Designing a minibinder against a Crotalus pregnancy-specific glycoprotein-like protein

The surface this binder covered is a patch of loops and neighboring strands, mixing aromatic, aliphatic and charged side chains. It belongs to pregnancy-specific beta-1-glycoprotein 11-like from Crotalus. Every structure and binding outcome here came from computation, and none was measured.

The target sequence: MRWSGLILAVLTLASNFHPSEALRIVQFPPNPQVGRTVFLHVEDAQFPIQCDWFRGNGVNRNRQILKTEYNQVTARGPAYTGREDLWRGCALKIQNVQASDSGPYTLSMLELRGSEFITAVGHLQVSS

The starting binder, 81 residues long: QRFNLMGEEYSAEEIKEPLREAVEYYLQTKKSGASPEKVEEIKKRVMRFFNVVEKDLEEEEPSEDREELLRLIKEYKKLLQ

Co-folded model of the target and the binder:
């Protein structure tokens, strides 16, 4: 959809609109048990083209899990266990989930029309 | 017809919008007086997006919608120079 009429509205509404830059990351299923598959889904992503996941709070190369560009894996980092994969929309898929997988995960994401990377933190709680 | 692009399903109309928005993003970046390095960065990003979508479309069953989308991508690529 072309937003040509939106150009004028963007000038007025952009001062009143605050596009959500805070991504929400939600685990699914909500109560994953050890041995099952879990996803960290990213809500409201707008055409992500780069997805870079890290274990813990914050971007840190020493805790990188994996990175994709245009749906292709381009890096597997020191925190990659072999059980992770990228799923649609920058979601992180973790197979055979372990209790030690519980905790924070950080996403650094670039959208097709993004001027800069967006950072968000999600949490995984594995039931034992 | 639904098309599988980058792991997700879209209708033809749902694909046209991001194609247009991508080329407009490039043209707006260029018009804004951004550095040559930034303009080249955005050009490469948009060209790669077009190439990925084109490749995914070429794997779909032939249809009028598919051919229109492929033609549109070719036209938009000309605007990237």

Every change was in the binder, and each mutant was built from the running best, initially the starting design.

We begin with E14K, at a first-helix glutamate with no steady target contact. Predicted binding got better. The lysine made no steady contact either, but binder M6 now packed on target Y70, Y10 on target F47, and E8 hydrogen-bonded to the backbone of target G89. The charge reversal probably acted indirectly, and it was carried forward.

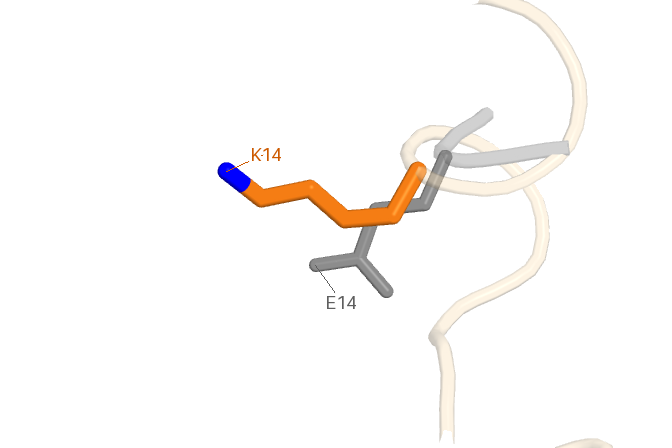
E14K, with no target residue near enough to draw; close-ups show old side chains gray, new ones orange and target residues blue. Here and below, any dashes link polar atoms that lie close in one sampled model; the text goes by what most predictions agree on, which may be fewer bonds.

Next came L5V+Y10F+R48N. Strand residues L5 and Y10 lay against target F47, while R48, in the second helix, formed a salt bridge with target E69 and packed on Y70. Against the running best, the prediction heavily favored the running best. No reliable complex emerged. Losing the salt bridge may have mattered, but no change was isolated.

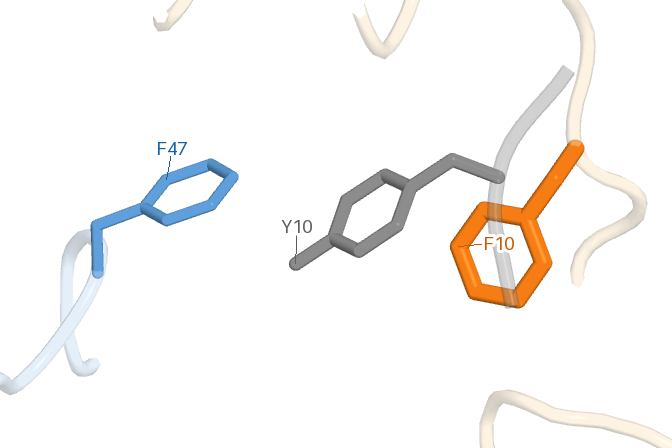
Y10F near target F47, overlaid on the earlier pose.

L5T changed only the leucine resting on target F47. It was predicted to destabilize the complex severely, leaving no dependable pose. Threonine is shorter and more polar, so this version of the binder probably needed leucine's hydrophobic reach.

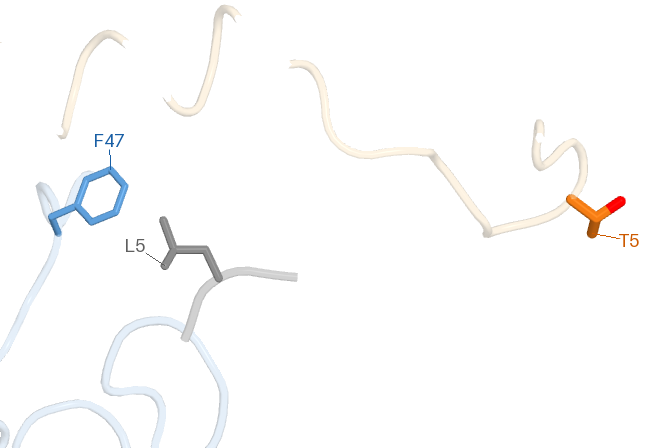
L5T near target F47, overlaid on the earlier pose.

In L5M+E21W+R45D, L5 again started on target F47, and first-helix E21 on target R113. R45, in the second helix, packed on target I49 and hydrogen-bonded to the backbones of L112 and G114, while its own backbone bonded to Y70. Predicted binding got far worse, with no credible placement. A short, acidic aspartate could hardly replace arginine's donors to backbone carbonyls, though the other changes may have contributed.

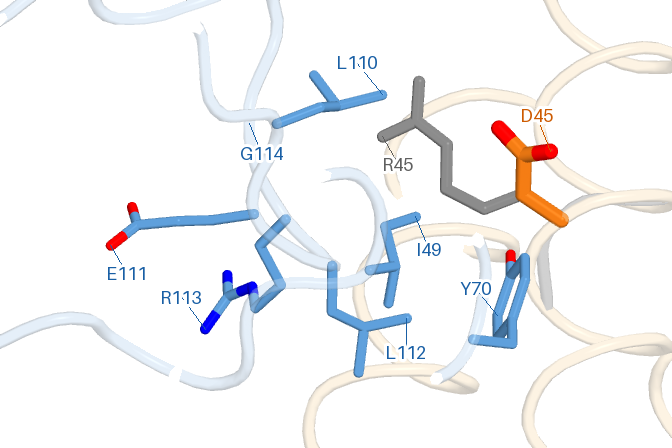
R45D near target I49, Y70, L112 and G114, overlaid on the earlier pose.

Then came P18A+M47R+K55R. P18, in the first helix, touched target F47; M47 and K55, in the second, had no steady contacts. The modelled advantage went to the mutant by a wide margin. A18 still met F47, K14 joined it, and R55 grazed target Q72, although E8 lost its bond to G89. Removing a proline may have regularized the helix, but the credit belongs to the set, which became the running best.

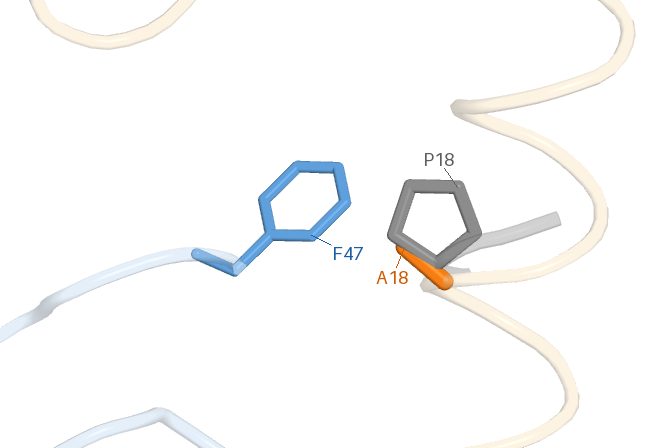
P18A beside target F47.

Y25W+R45K+R48M altered first-helix Y25, which lay on target R113 and bonded to the G114 backbone. It also replaced R45, with its hydrogen bonds and packing on target I49 and L112, and R48, the partner of target E69. The complex was predicted to be much less stable, and no convincing pose remained. Lysine has fewer hydrogen-bond donors than arginine and methionine has no charge, either of which might explain it.

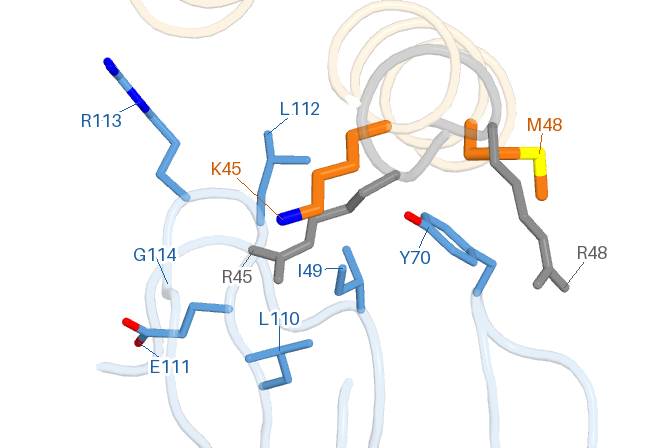
R45K and R48M near target I49, Y70, L112 and G114.

For M6L+E8I+V52A, loop residue M6 had touched target Y70 and N71, bonding to N71 through its backbone. Strand residue E8 had touched target R88, and second-helix V52 target Y70. Expected binding fell sharply. L6 only skimmed the target, I8 shifted to target P48 and G89, and A52 stayed on Y70. Branched leucine may fit that loop less well than flexible methionine, though it was not tested alone.

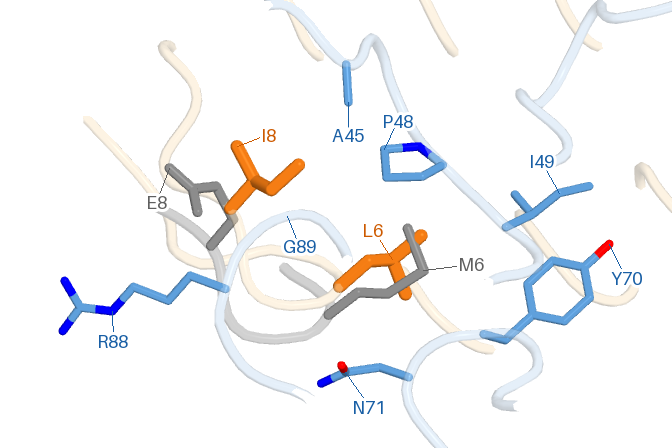
M6L and E8I near target P48, Y70, N71, R88 and G89.

K14R+A22R+R45H replaced the lysine on target F47, a first-helix alanine on target L112, and the arginine bonded to the L112 and G114 backbones. The running best held a large predicted advantage, and the mutant found no trustworthy pose. Arginine may have crowded position 22, or histidine fallen short at 45.

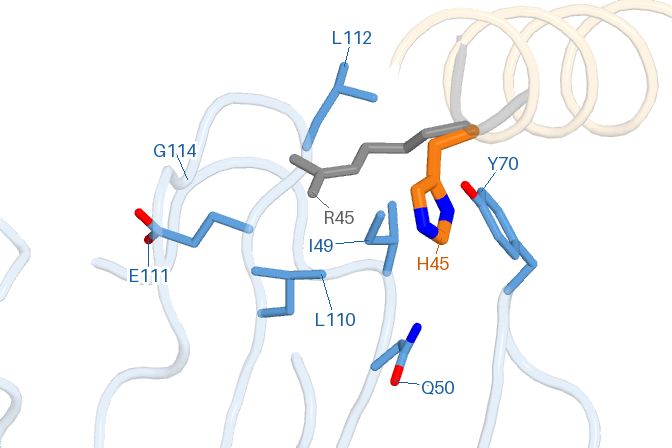
R45H near target I49, Y70, L112 and G114, overlaid on the earlier pose.

In E8I+Y25L+Q81N, E8 had contacted target R88, Y25 had contacted R113 and G114, and terminal Q81 had no steady partner. Predicted stability was about unchanged, so the running best stayed. I8 moved to target P48 and G89, and L25 merely brushed L112. Binder Y10 gained a bond to the F47 backbone, while M6 lost its N71 bond and R45 its L112 packing. Neither E8 nor Y25 seemed indispensable.

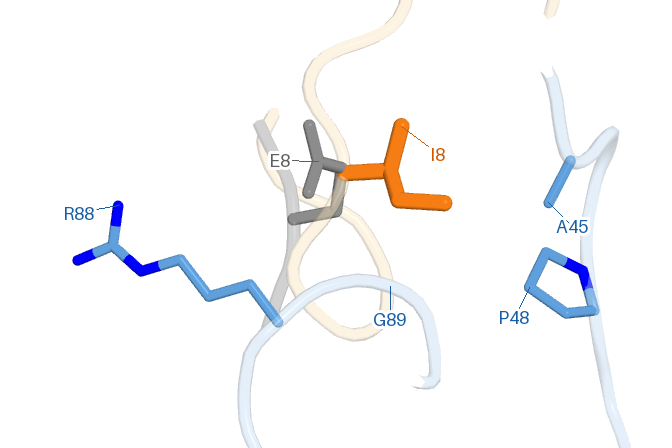
E8I near target P48, R88 and G89.

E8K+E21D+R48K changed the glutamate beside target R88 and both partners in salt bridges, E21 to target R113 and R48 to target E69. Modelled binding got much worse. D21 kept its bridge, K48 kept only the Y70 packing, and K8 just grazed target A45. The missing E69 bridge, or repulsion between K8 and R88, could be responsible.

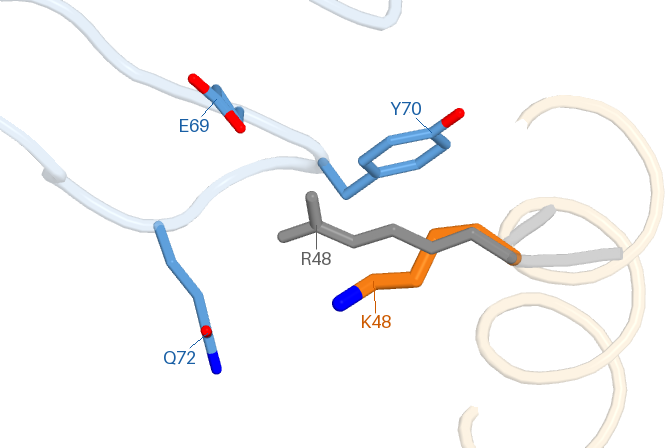
R48K near target E69, Y70 and Q72.

M6L+E21K+Y25I took the methionine from target Y70 and N71, and the glutamate and tyrosine from target R113. The prediction strongly preferred the running best. The mutant could not be placed with confidence; putting a positive lysine opposite R113 is one plausible cause.

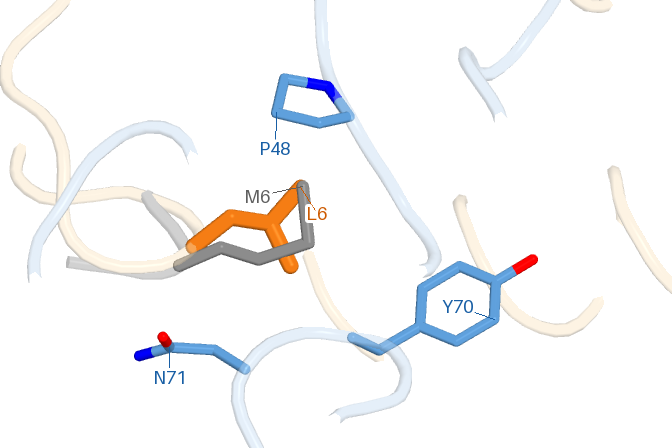
M6L near target P48, Y70 and N71, overlaid on the earlier pose.

E21Y+R45I+V52L altered the salt bridge to target R113, the arginine reaching target L112 and G114, and the valine on target Y70. It greatly destabilized the computed complex, and no firm pose appeared. Tyrosine cannot form a salt bridge, nor isoleucine side-chain hydrogen bonds, so several losses may have combined.

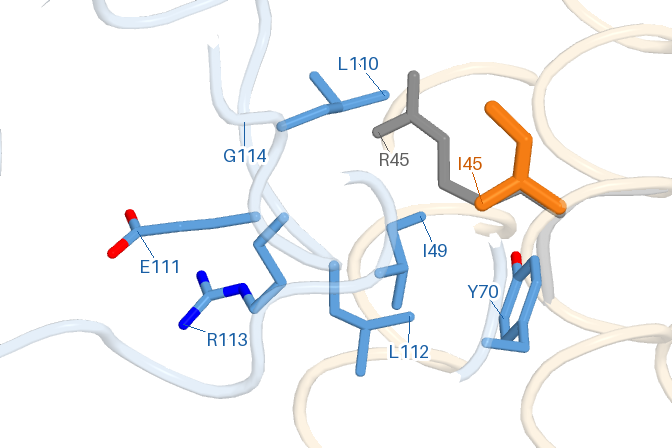
R45I near target I49, Y70, L112 and G114, overlaid on the earlier pose.

V52A trimmed the valine on target Y70 and nothing else. Predicted binding got far worse. Alanine still touched Y70, and binder M6 lost its bond to N71, while E8 and R55 gained bonds to the target's G89 and Y70 backbones. Those contacts do not readily explain the drop. Valine's bulk may have supported local packing, and its loss could also account for the M6L+E8I+V52A result.

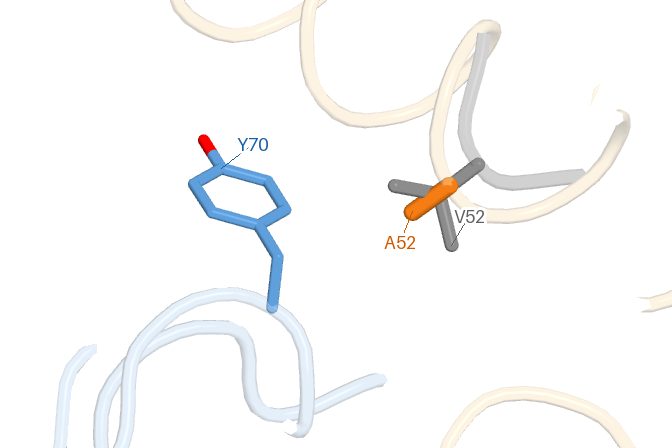
V52A beside target Y70.

L5V+E17T+V53S involved the first strand and both helices, at residues without steady target contacts, since L5 had by now left F47. The predicted advantage went to the mutant. The new residues made no steady contacts either, but binder K14 bonded to target Q46, and M6 traded target N71 for I49. V52 loosened from Y70, so that contact was apparently dispensable here. The benefit was presumably indirect, and all three changes were carried forward.

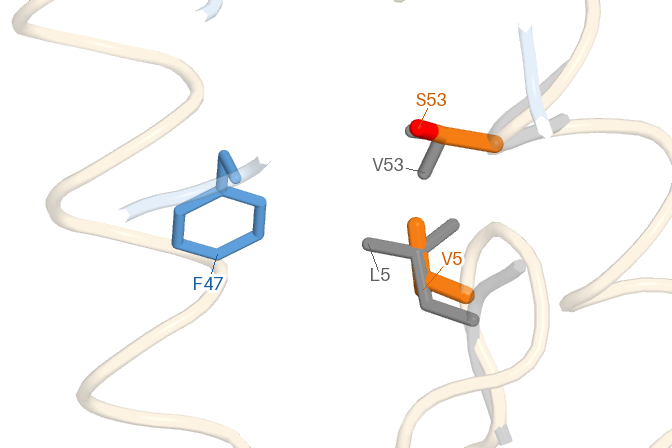
L5V and V53S, with target F47.

Y25W enlarged the ring resting on target R113. Modelled stability stayed about the same, and the change was not kept. Tryptophan also packed on R113, as an aromatic face can against arginine, and seemed to offer nothing extra. Binder Y10 bonded to the F47 backbone and V52 regained Y70, while A22 left L112.

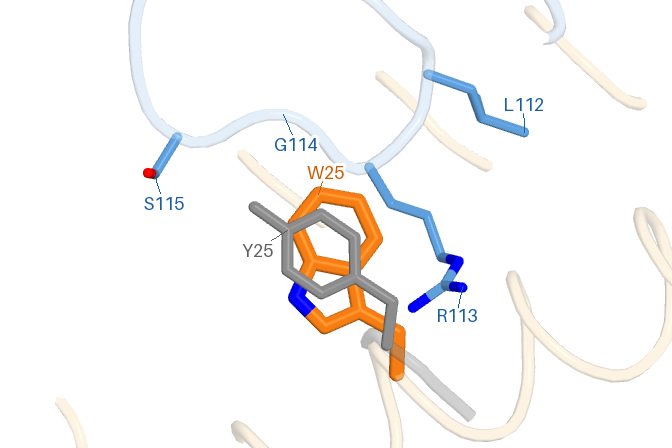
Y25W near target L112, R113, G114 and S115.

With E8W+A18Y+Y25H, the old residues had touched target R88, F47 and R113, respectively. Expected binding got much worse. W8 lay on R88 and G89, and binder E9 gained a salt bridge to R88, but H25 made only glancing contact. Y18 met F47 while binder K14 lost both F47 and Q46, suggesting that the larger ring displaced it.

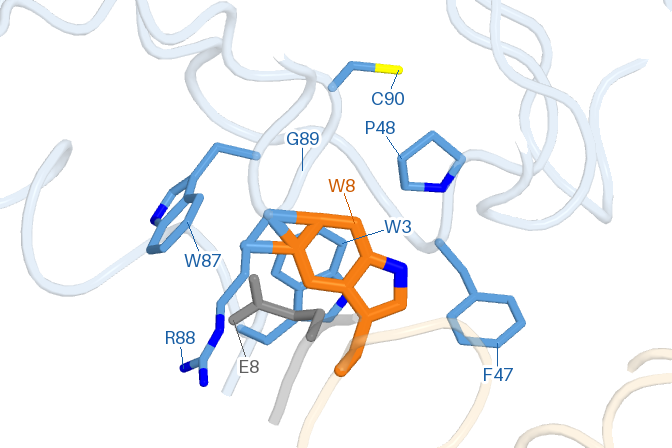
E8W near target F47, P48, R88 and G89.

A18L+E21W+V52Y enlarged the alanine on target F47, the glutamate paired with target R113, and the valine grazing target Y70. The running best came out far ahead in the prediction. L18 packed on F47 and Y52 on Y70 and Q72, and further contacts formed elsewhere. However, W21 held R113 only through a backbone hydrogen bond, and binder K14 again lost Q46 and F47. The extra bulk apparently did not make up for those losses.

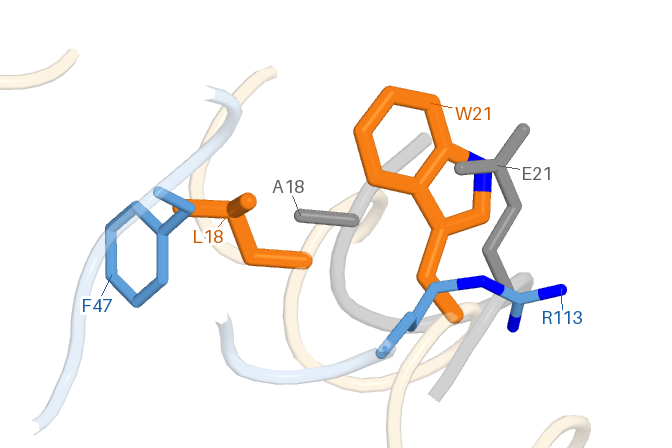
E21W and A18L near target F47 and R113.

E8Q+R45Y+R48E changed the glutamate on target R88, the arginine bonded to the target's L112 and G114 backbones, and the arginine paired with target E69. It was predicted to destabilize the complex badly, and gave no reliable pose. E48 would probably repel E69, and tyrosine is unlikely to reproduce R45's bonds.

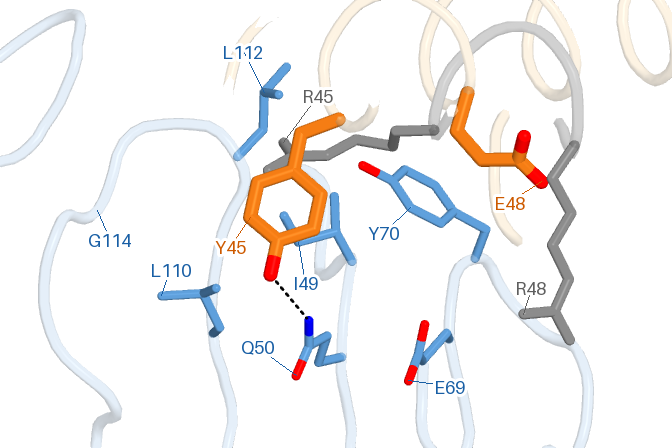
R45Y and R48E near target E69, Y70, L112 and G114, overlaid on the earlier pose.

The best design overall therefore carried L5V+E14K+E17T+P18A+M47R+V53S+K55R. It had a confidently modelled interface and was predicted to bind far better than the start.

Its sequence: QRFNVMGEEYSAEKIKTALREAVEYYLQTKKSGASPEKVEEIKKRVRRFFNVSERDLEEEEPSEDREELLRLIKEYKKLLQ

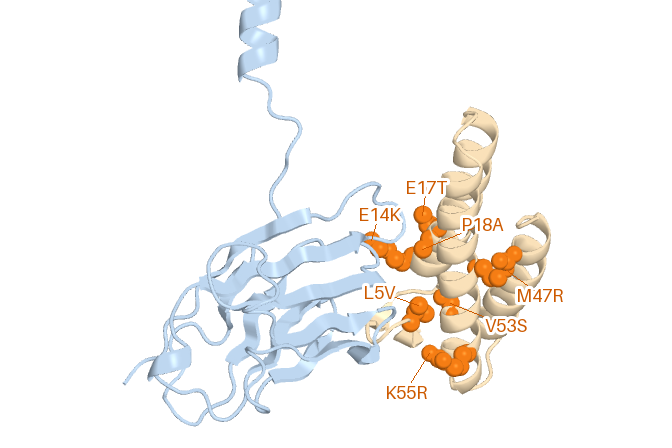
The final complex, with the target pale blue, the binder pale orange and side chains that differ from the start as orange spheres.

So what does this target want? The predictions favor covering its F47, which binder M6, Y10, K14, A18 and F49 did together, and its L112, met by A22, R45 and F49. They favor a small residue at binder position 18, apparently leaving room for K14 to reach target Q46. They also favor arginine at 45 for the target's backbone at L112 and G114, arginine at 48 for its E69, and an acid at 21 for its R113. Every mutant replacing either arginine fared far worse, although each carried other changes too.

Binder positions 8 and 25 looked more tolerant, with tyrosine and tryptophan comparable at 25. The predictions argue against alanine in place of V52 and against threonine at 5 while that position rests on target F47. More tentatively, they discourage leucine at 6, bulk at 18, and placing like charges opposite the target's E69, R88 or R113.